# Redesigning a minibinder for peptide-methionine (R)-S-oxide reductase

The target is peptide-methionine (R)-S-oxide reductase from Cicadomorpha.

Target sequence: MSDTKDKKSELKKRLTPLQYHVTQEKGTERAYSGKFYKCTDAGTYSCVVCDIPLFNSDTKFESHCGWPAFNDVLDQGKVKLTKDTSNGMIRTEVTCSNCGAHLGHVFNDGPPPKRKRFCINSASLNFHPANETQEKPN

Starting binder sequence: GMTIEEAADEFQRRMERRGAEPEVTRDAREDFERNLRRQLRRKGSLSEREIRRLIRRQADRIGQQ

Predicted starting complex, target first:
């Protein structure tokens, strides 16, 4: 009880209300409102809660659905897929396997050949630009 | 044929019939117009049938998360 309340309080201090609502309460940000919807920069998207890497910018595509979309994850073991029957729909929820943060849902209507569309809330993601560390060790 | 404004008007009406909030509808309409202009640049022209298909496909994906 107290450990759970302490973690909730710490997350509320660290996360914005929207980030908390999305990741901890299975919320969905308003379509088109997310900062990564139009992002085309090269880099890696990580969990906003625990910062493990989840998606590479190379898998991001324009879905026109109102949320960032990826056709693949970096590592299948970094996400957990769960049947979601809420809201009168049958969907597949995507969560961070490390910390349980809600990320979004995955659909089978993505572009070939993978045909996957990971439809992910911007508020569940951090972004790390690819060019921050480009130099090899001397 | 169908103008960009006429296509965007039809797209907007479809979003409104689906119950989309006004702010979402405005953003979705702008996104649709950009997509339509991009398709026109790539292909030179689009038939009315192709434009209506784009309207349906894009509108059907909105609200899926």
């Amino acid at each position: 009880m107290s450990d759970t309340k302490d973690k909730k309080s710490e997350l509320k201090k660290r996360l914005t209300p929207l980030q908390y609502h999305v990741t901890q309460e299975k919320g969905t940000e308003r379509a088109y409102s997310g900062k990564f919807y139009k992002c085309t920069d090269a880099g890696t998207y990580s969990c906003v809660v625990c910062d493990i890497p989840l998606f590479n910018s190379d898998t991001k595509f324009e879905s026109h659905c109102g949320w960032p979309a990826f056709n693949d994850v970096l590592d299948q073991g970094k996400v957990k897929l769960t049947k979601d029957t809420s809201n009168g729909m049958i969907r597949t929820e995507v969560t961070c396997s490390n910390c349980g943060a809600h990320l979004g849902h995955v659909f089978n209507d993505g572009p070939p050949p993978k045909r996957k569309r990971f439809c992910i809330n911007s508020a569940s993601l951090n972004f790390h630009p690819a060019n921050e560390t480009q130099e090899k060790p001397n | 044929g169908m103008t960009i404004e006429e296509a965007a008007d039809e797209f907007q009406r479809r979003m409104e019939r689906r119950g989309a909030e006004p702010e979402v509808t405005r953003d979705a309409r702008e996104d649709f117009e950009r997509n339509l202009r991009r398709q026109l640049r790539r292909k030179g022209s689009l038939s009315e049938r192709e434009i209506r298909r784009l309207i349906r496909r894009q509108a059907d994906r909105i609200g899926q998360q």

All structures and binding outcomes here are computed predictions; none has been measured.

1. The first round, p.Thr3Ser + p.Lys43Glu, scores level with the starting design, which remains the incumbent, the best design so far and the base for the next substitutions. Binder position 3 lies in a loop and position 43 in helix 2. Neither keeps up a contact with the target before or after, which probably explains why even a charge reversal passes unnoticed.

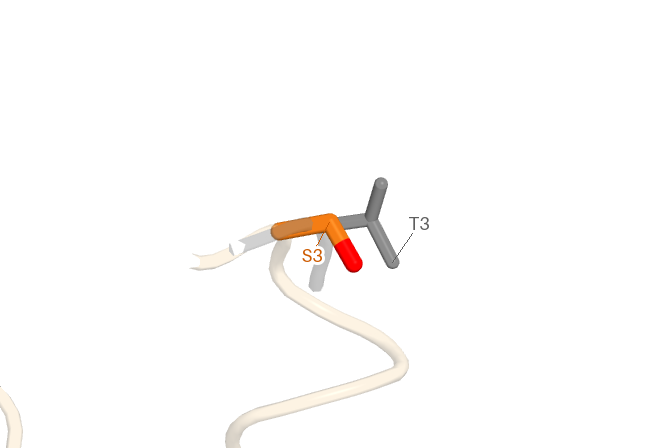
Close-up of p.Thr3Ser, with the old side chain gray and the new one orange; target residues, blue in these views, are too distant to appear here. Here and below, any dashes link polar atoms that lie close in one sampled model; the text follows the consensus of the predictions, so the two can differ.

2. With p.Arg34Asp + p.Gln65Glu, the modelled interaction gets weaker. In the incumbent, binder Arg34 sits near the target's similarly charged Lys38, so an acid there looks reasonable. The binder's terminal Gln65, however, nestles against target Thr28, Trp67 and Cys119 and hydrogen bonds to Asn121. A charge may be harder to accommodate there than a neutral amide, but the variant cannot be placed reliably, and neither substitution is tested alone.

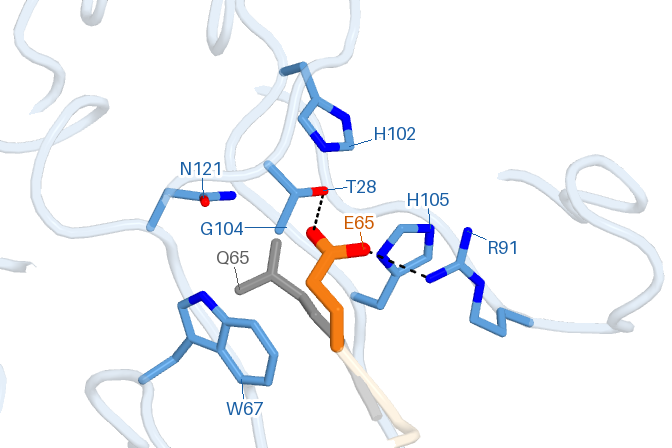
The p.Gln65Glu site, with target residues including Thr28, Trp67, Arg91 and His105.

3. The combination p.Asp27Val + p.Arg34Gly + p.Asn35Tyr is a predicted loss. Along binder helix 2, Val27 still lies against target Tyr32 and Tyr35 against target His64, while Gly34 has no lasting partner. Target Arg30 trades its contacts with binder Glu23 and Val24 for a salt bridge to Glu21, and binder Gln64 loses its hydrogen bond to target Arg117. Glycine may loosen the helix, though any of the three substitutions could contribute.

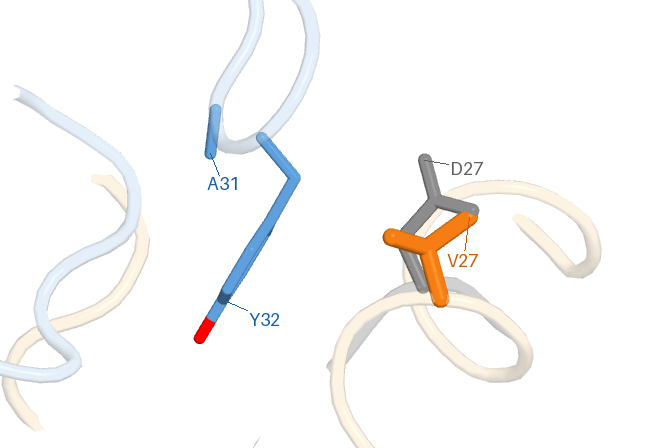
The p.Asp27Val site beside target Ala31 and Tyr32.

4. Next, p.Glu23Ile + p.Ala28Gly + p.Gln65His scores far below the incumbent. No dependable bound arrangement emerges, so only the old contacts offer clues. Isoleucine cannot reproduce the salt bridge from binder Glu23 to target Arg30, glycine lacks the methyl group that Ala28 rests on target Tyr32, and histidine puts a ring in the closely surrounded terminal position. Their separate costs are unknown.

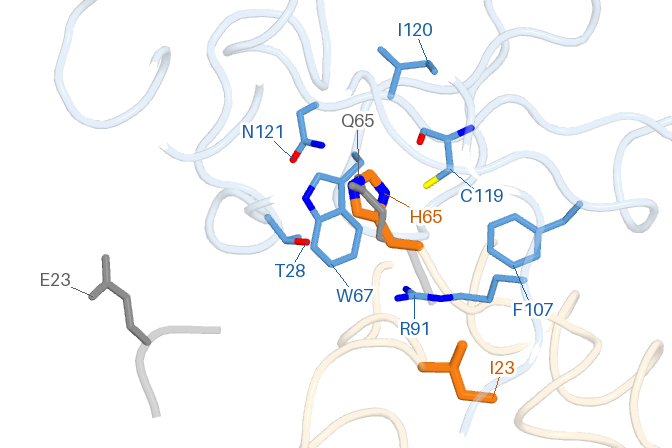
A view of p.Gln65His + p.Glu23Ile, with target residues including Thr28, Trp67 and Cys119.

5. On its own, p.Gln58Asn weakens the modelled interaction. Gln58, in binder helix 3, leans against target His64. Asparagine keeps the amide but is one methylene shorter, and with it the binder's placement becomes uncertain. The likely lesson is that reach matters here, even when the functional group stays the same.

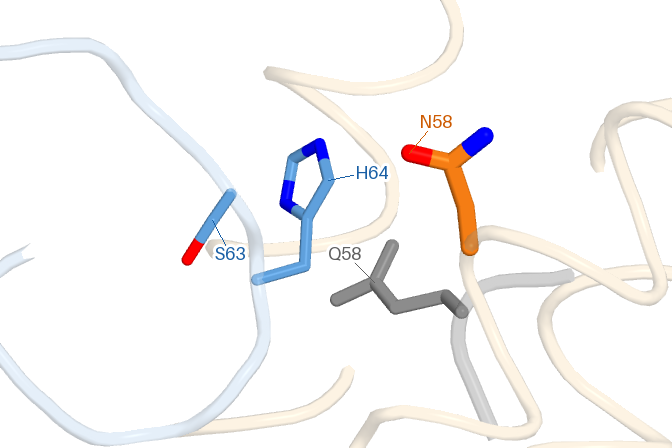
The p.Gln58Asn site next to target Ser63 and His64.

6. The pair p.Glu23Arg + p.Gln58Lys brings a large predicted loss. The model finds no convincing way to seat this binder. Arginine at 23 would replace an attraction to target Arg30 with repulsion, while lysine at 58 would put a positive charge where a neutral amide met target His64. Both are plausible costs, and the starting design stays in place.

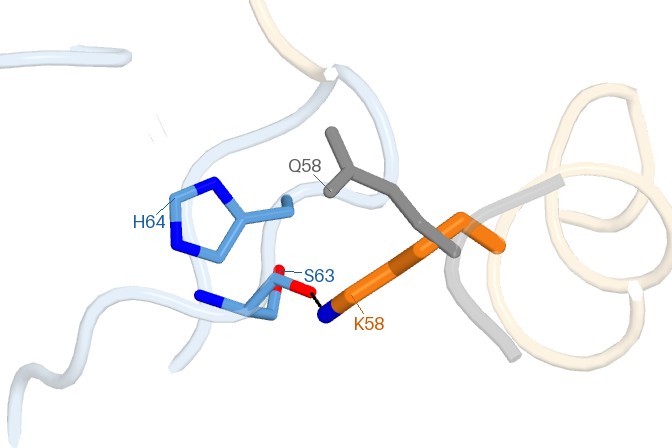
Target Ser63 and His64 alongside p.Gln58Lys.

7. With p.Asp27Leu + p.Arg34Glu, the modelled interaction gets much stronger, and this variant becomes the incumbent. Binder Leu27 meets target Tyr32 as aspartate did, but offers the aromatic ring a hydrophobic surface. Glu34 only grazes target Lys38, yet it removes a pairing of positive charges. Elsewhere, binder Glu21 gains a salt bridge to target Arg30, and binder Asp31 adds a hydrogen bond to Tyr32 and close contact with His64, while the binder's Gln65 backbone loses its bond to target His105. Both substitutions make chemical sense, but the credit belongs to the pair.

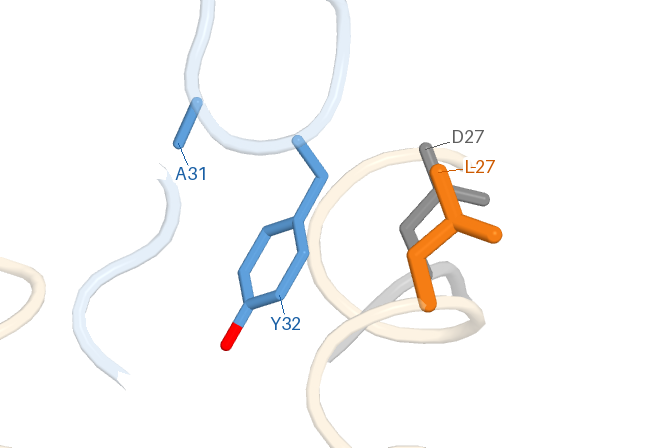
The p.Asp27Leu site with target Ala31 and Tyr32.

8. The variant p.Leu27Asp + p.Ala28Lys scores far below the new incumbent. Both binder positions previously touched target Tyr32, and now the complex cannot be modelled with confidence. Aspartate gives up the hydrophobic surface, although the starting design managed to dock with it. That suggests an added cost from fitting a long, charged lysine into a space occupied by alanine.

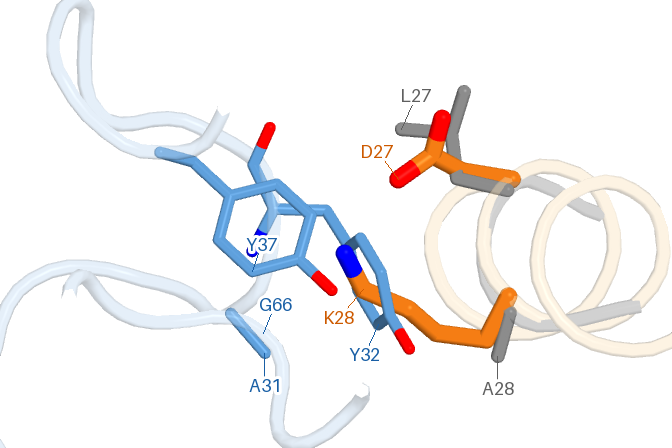
The p.Ala28Lys + p.Leu27Asp variant overlaid on the earlier design's pose, with target Ala31, Tyr32, Tyr37 and Gly66.

9. The substitutions p.Leu27Met + p.Ile62Val leave the prediction essentially unchanged and are not kept. Binder Met27 preserves the contact with target Tyr32. In helix 3, the smaller Val62 also touches Tyr32 but no longer reaches target Cys65. New hydrogen bonds link that helix to target His64, Cys65 and Arg117, while contacts with Arg30 and a hydrogen bond to Tyr32 disappear. These shifts may roughly cancel.

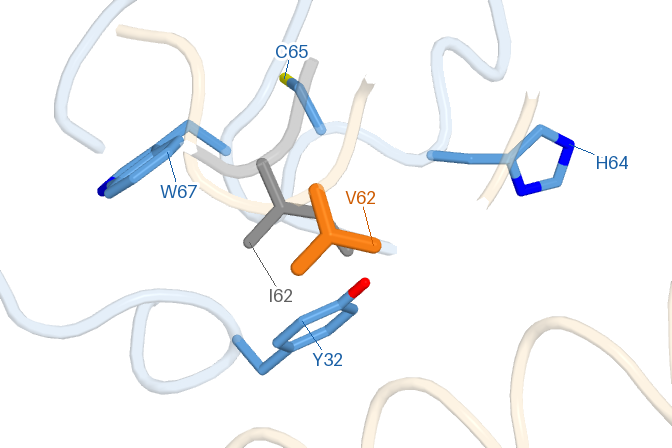
The p.Ile62Val site among target Tyr32, His64, Cys65 and Trp67.

10. The single substitution p.Gly63Phe is a predicted gain and is carried forward. Binder Gly63 only brushes target Met89, and phenylalanine finds no consistent partner, so the contacts do not explain the result. One possibility is that replacing a flexible glycine steadies the end of helix 3, where neighboring residues engage the target.

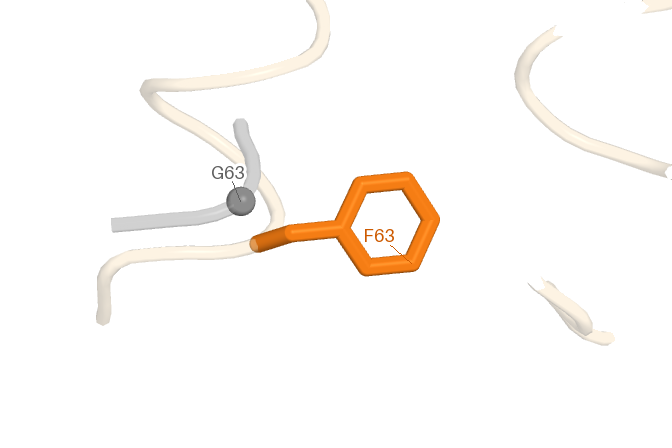
Close-up of p.Gly63Phe, with no target residue near enough to draw.

11. With p.Asn35Thr, the design scores below the incumbent. Binder Asn35 rests against target His64, whereas threonine hydrogen bonds to it, and a salt bridge between binder Asp31 and target Lys38 drops out. Threonine branches close to the backbone, which may suit this helical site poorly. A new hydrogen bond does not guarantee a predicted gain.

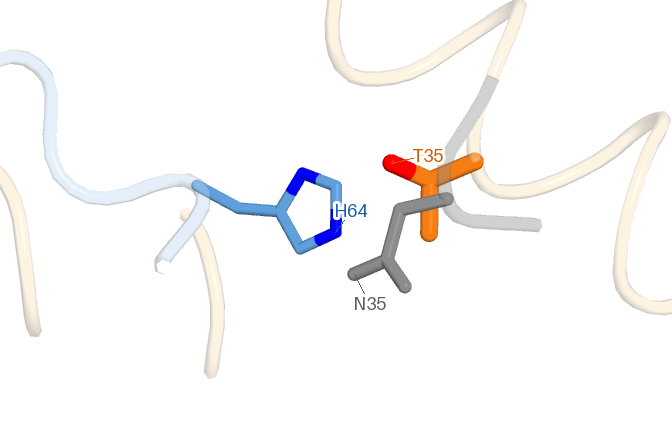
The p.Asn35Thr site beside target His64.

12. The modelled interaction gets much weaker with p.Val24Thr + p.Ile62Pro. Binder Val24 only skims target Arg30, Ala31 and Tyr32, and threonine settles against Tyr32. Pro62 also touches Tyr32 but loses target Cys65, and binder Asp31 loses its hydrogen bond to Tyr32. Both losses were tolerated in round 9, so proline's tendency to disrupt helices is a likelier explanation, though it is not tested alone.

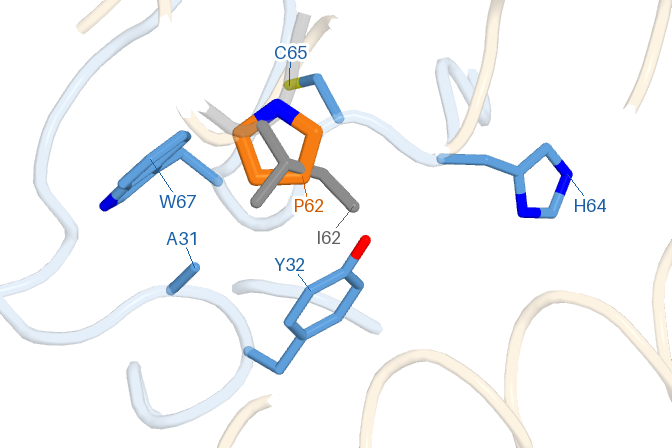
The p.Ile62Pro site, with target residues including Tyr32, Cys65 and Trp67.

13. The substitution p.Glu5Gln makes no appreciable difference, and the incumbent stands. Position 5 belongs to binder helix 1, and neither the acid nor the amide engages the target. Its charge appears to matter little to the modelled interface.

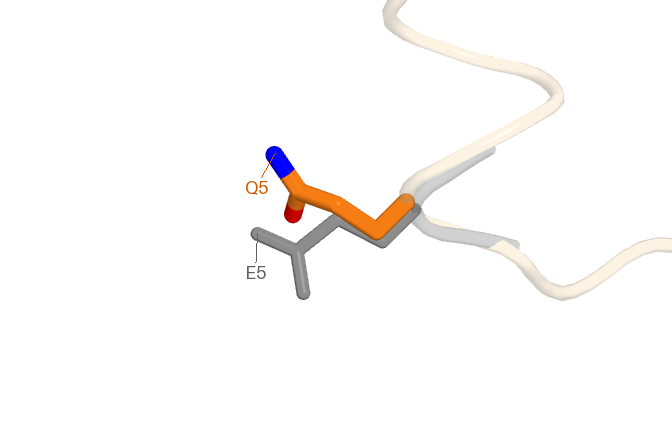
Close-up of p.Glu5Gln, with no target residue within drawing range.

14. The variant p.Asn35Gln scores about even with the incumbent and is set aside. Glutamine maintains the contact with target His64, and binder Gln58 picks up a hydrogen bond to target Tyr32. The salt bridge from binder Asp31 to target Lys38 vanishes again, so its absence alone is unlikely to explain round 11. Position 35 seems to accept either unbranched amide more readily than threonine.

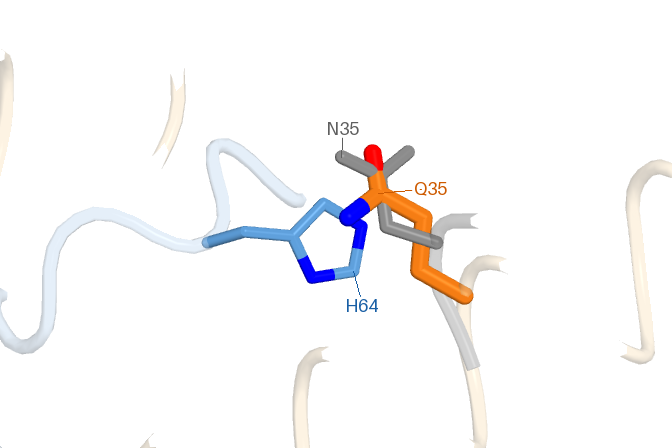
Target His64 alongside p.Asn35Gln.

15. A large predicted loss follows p.Ile62Arg + p.Gln65Tyr. Binder position 62 shifts from target Tyr32 and Cys65 to Ala31 and Trp67. Tyr65 still meets target Thr28 and Trp67, but gives up glutamine's contact with Cys119 and the hydrogen bond to its backbone. Hydrogen bonds from binder Asp31 to target Tyr32 and from the binder's Gln64 backbone to target Arg91 also go. Both replacements are bulkier and one is charged, so they may fit this partly hydrophobic surface badly.

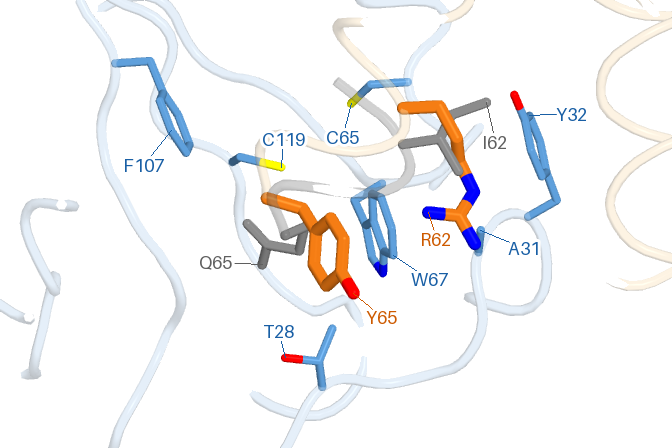
A view of p.Gln65Tyr + p.Ile62Arg, with target residues including Thr28, Tyr32, Trp67 and Cys119.

16. Together, p.Ile4Pro + p.Ala8Leu + p.Arg61Lys score above the incumbent, and all three are kept. Positions 4 and 8, in binder helix 1, have no regular target partner before or after. In helix 3, Lys61 lies against target Cys65 and Arg117 as arginine did, still near the latter's positive charge, but drops the salt bridge and hydrogen bond to target Asp109. These contacts do not account for the gain, which could equally arise within the binder's own fold.

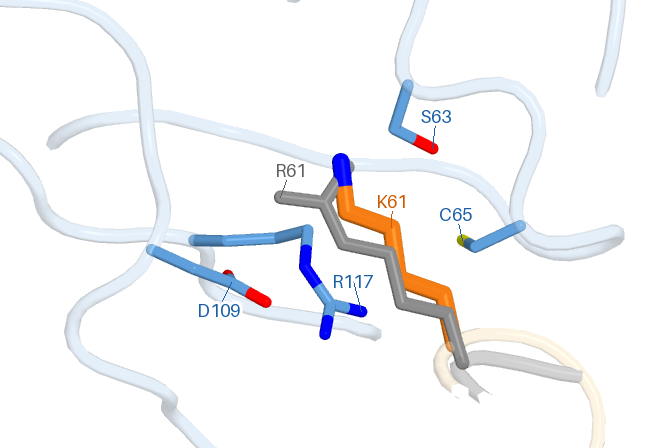
The p.Arg61Lys site among target Ser63, Cys65, Asp109 and Arg117.

17. The pair p.Val24Ile + p.Lys61Leu weakens the modelled interaction. Binder position 24 moves from target Arg30 to Ala31. Leu61 holds on to target Cys65 but leaves Arg117, and binder Gln65 loses a hydrogen bond to target His105. Any benefit from removing the like charge near Arg117 is apparently outweighed, perhaps by those lost contacts.

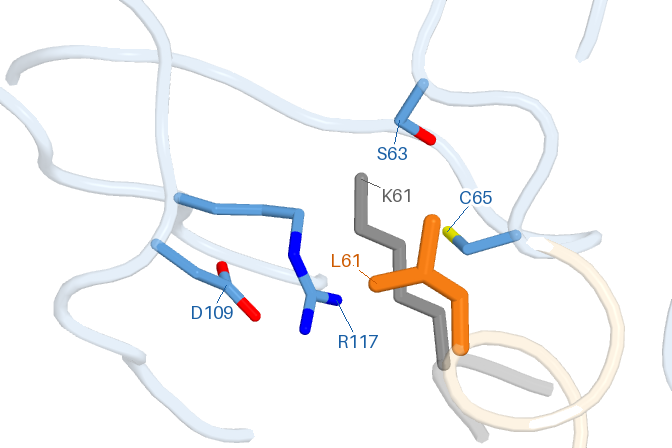
Target Ser63, Cys65, Asp109 and Arg117 around p.Lys61Leu.

18. With p.Glu21Ala + p.Asp31Ser + p.Gln65Glu, the design scores far below the incumbent. Binder Ala21 cannot form the salt bridge to target Arg30. Ser31 retains a hydrogen bond to target His64 but loses aspartate's links to Tyr32 and Tyr37. Glu65 preserves most of glutamine's contacts, though not the hydrogen bond to the target's Cys119 backbone. The thinned network at position 31 is a natural suspect, but Glu65 also featured in the loss in round 2.

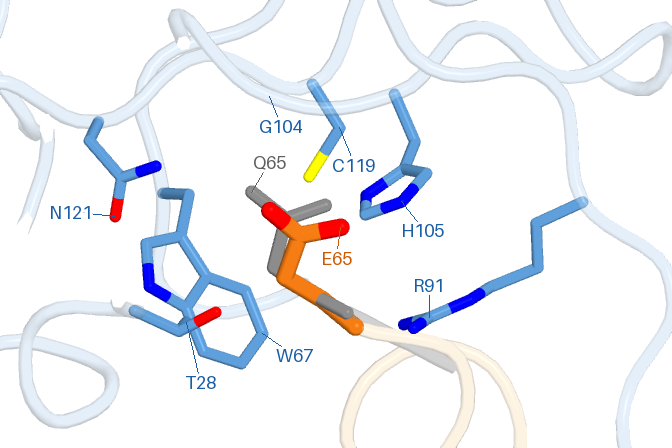
The p.Gln65Glu site, with target residues including Thr28, Trp67, His105 and Cys119.

The best design overall is the incumbent from round 16, carrying p.Ile4Pro + p.Ala8Leu + p.Asp27Leu + p.Arg34Glu + p.Arg61Lys + p.Gly63Phe. It scores far above the starting design, and its interface is predicted with confidence.

Final binder sequence: GMTPEEALDEFQRRMERRGAEPEVTRLAREDFEENLRRQLRRKGSLSEREIRRLIRRQADKIFQQ

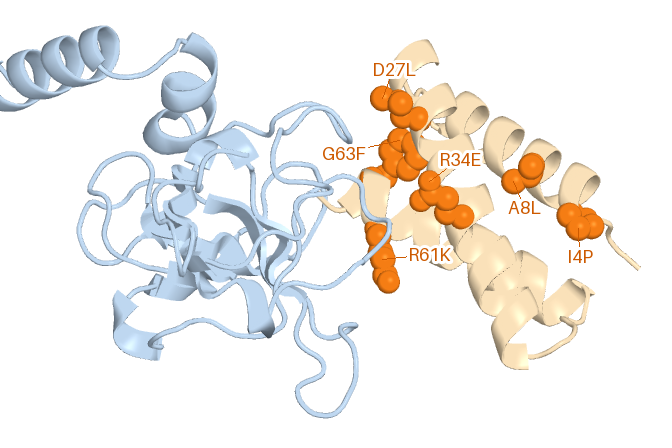
The whole final complex, with the target pale blue, the binder pale orange and side chains that differ from the start as orange spheres.

For this target, the predictions favor a binder that engages Tyr32 and His64 from two helices. On binder helix 2, that means a hydrophobic leucine or perhaps methionine at 27, a small alanine at 28, and Asp31 hydrogen bonding to target Tyr32, Tyr37 and His64. An amide at 35 and the full reach of Gln58 suit target His64. Complementary charges surround this center: binder Glu21, Glu34 and Arg38 pair with target Arg30, Lys38 and Glu62, respectively.

At the end of binder helix 3, the favored arrangement has Lys61 and an aliphatic Ile62 against target Cys65, phenylalanine in preference to glycine at 63, and Gln64 meeting target Phe107 and Arg117. The binder's neutral Gln65 tucks against target Thr28, Trp67 and Cys119, and every variant replacing it is a predicted loss, though always alongside other substitutions.

The clearest things to avoid in the binder are asparagine at 58 and threonine at 35, each tested alone. Combined substitutions also argue, less directly, against glycine or proline at helical contact positions, long positive side chains at 28 or 62, and stripping away the acids that face target Arg30 and Tyr37.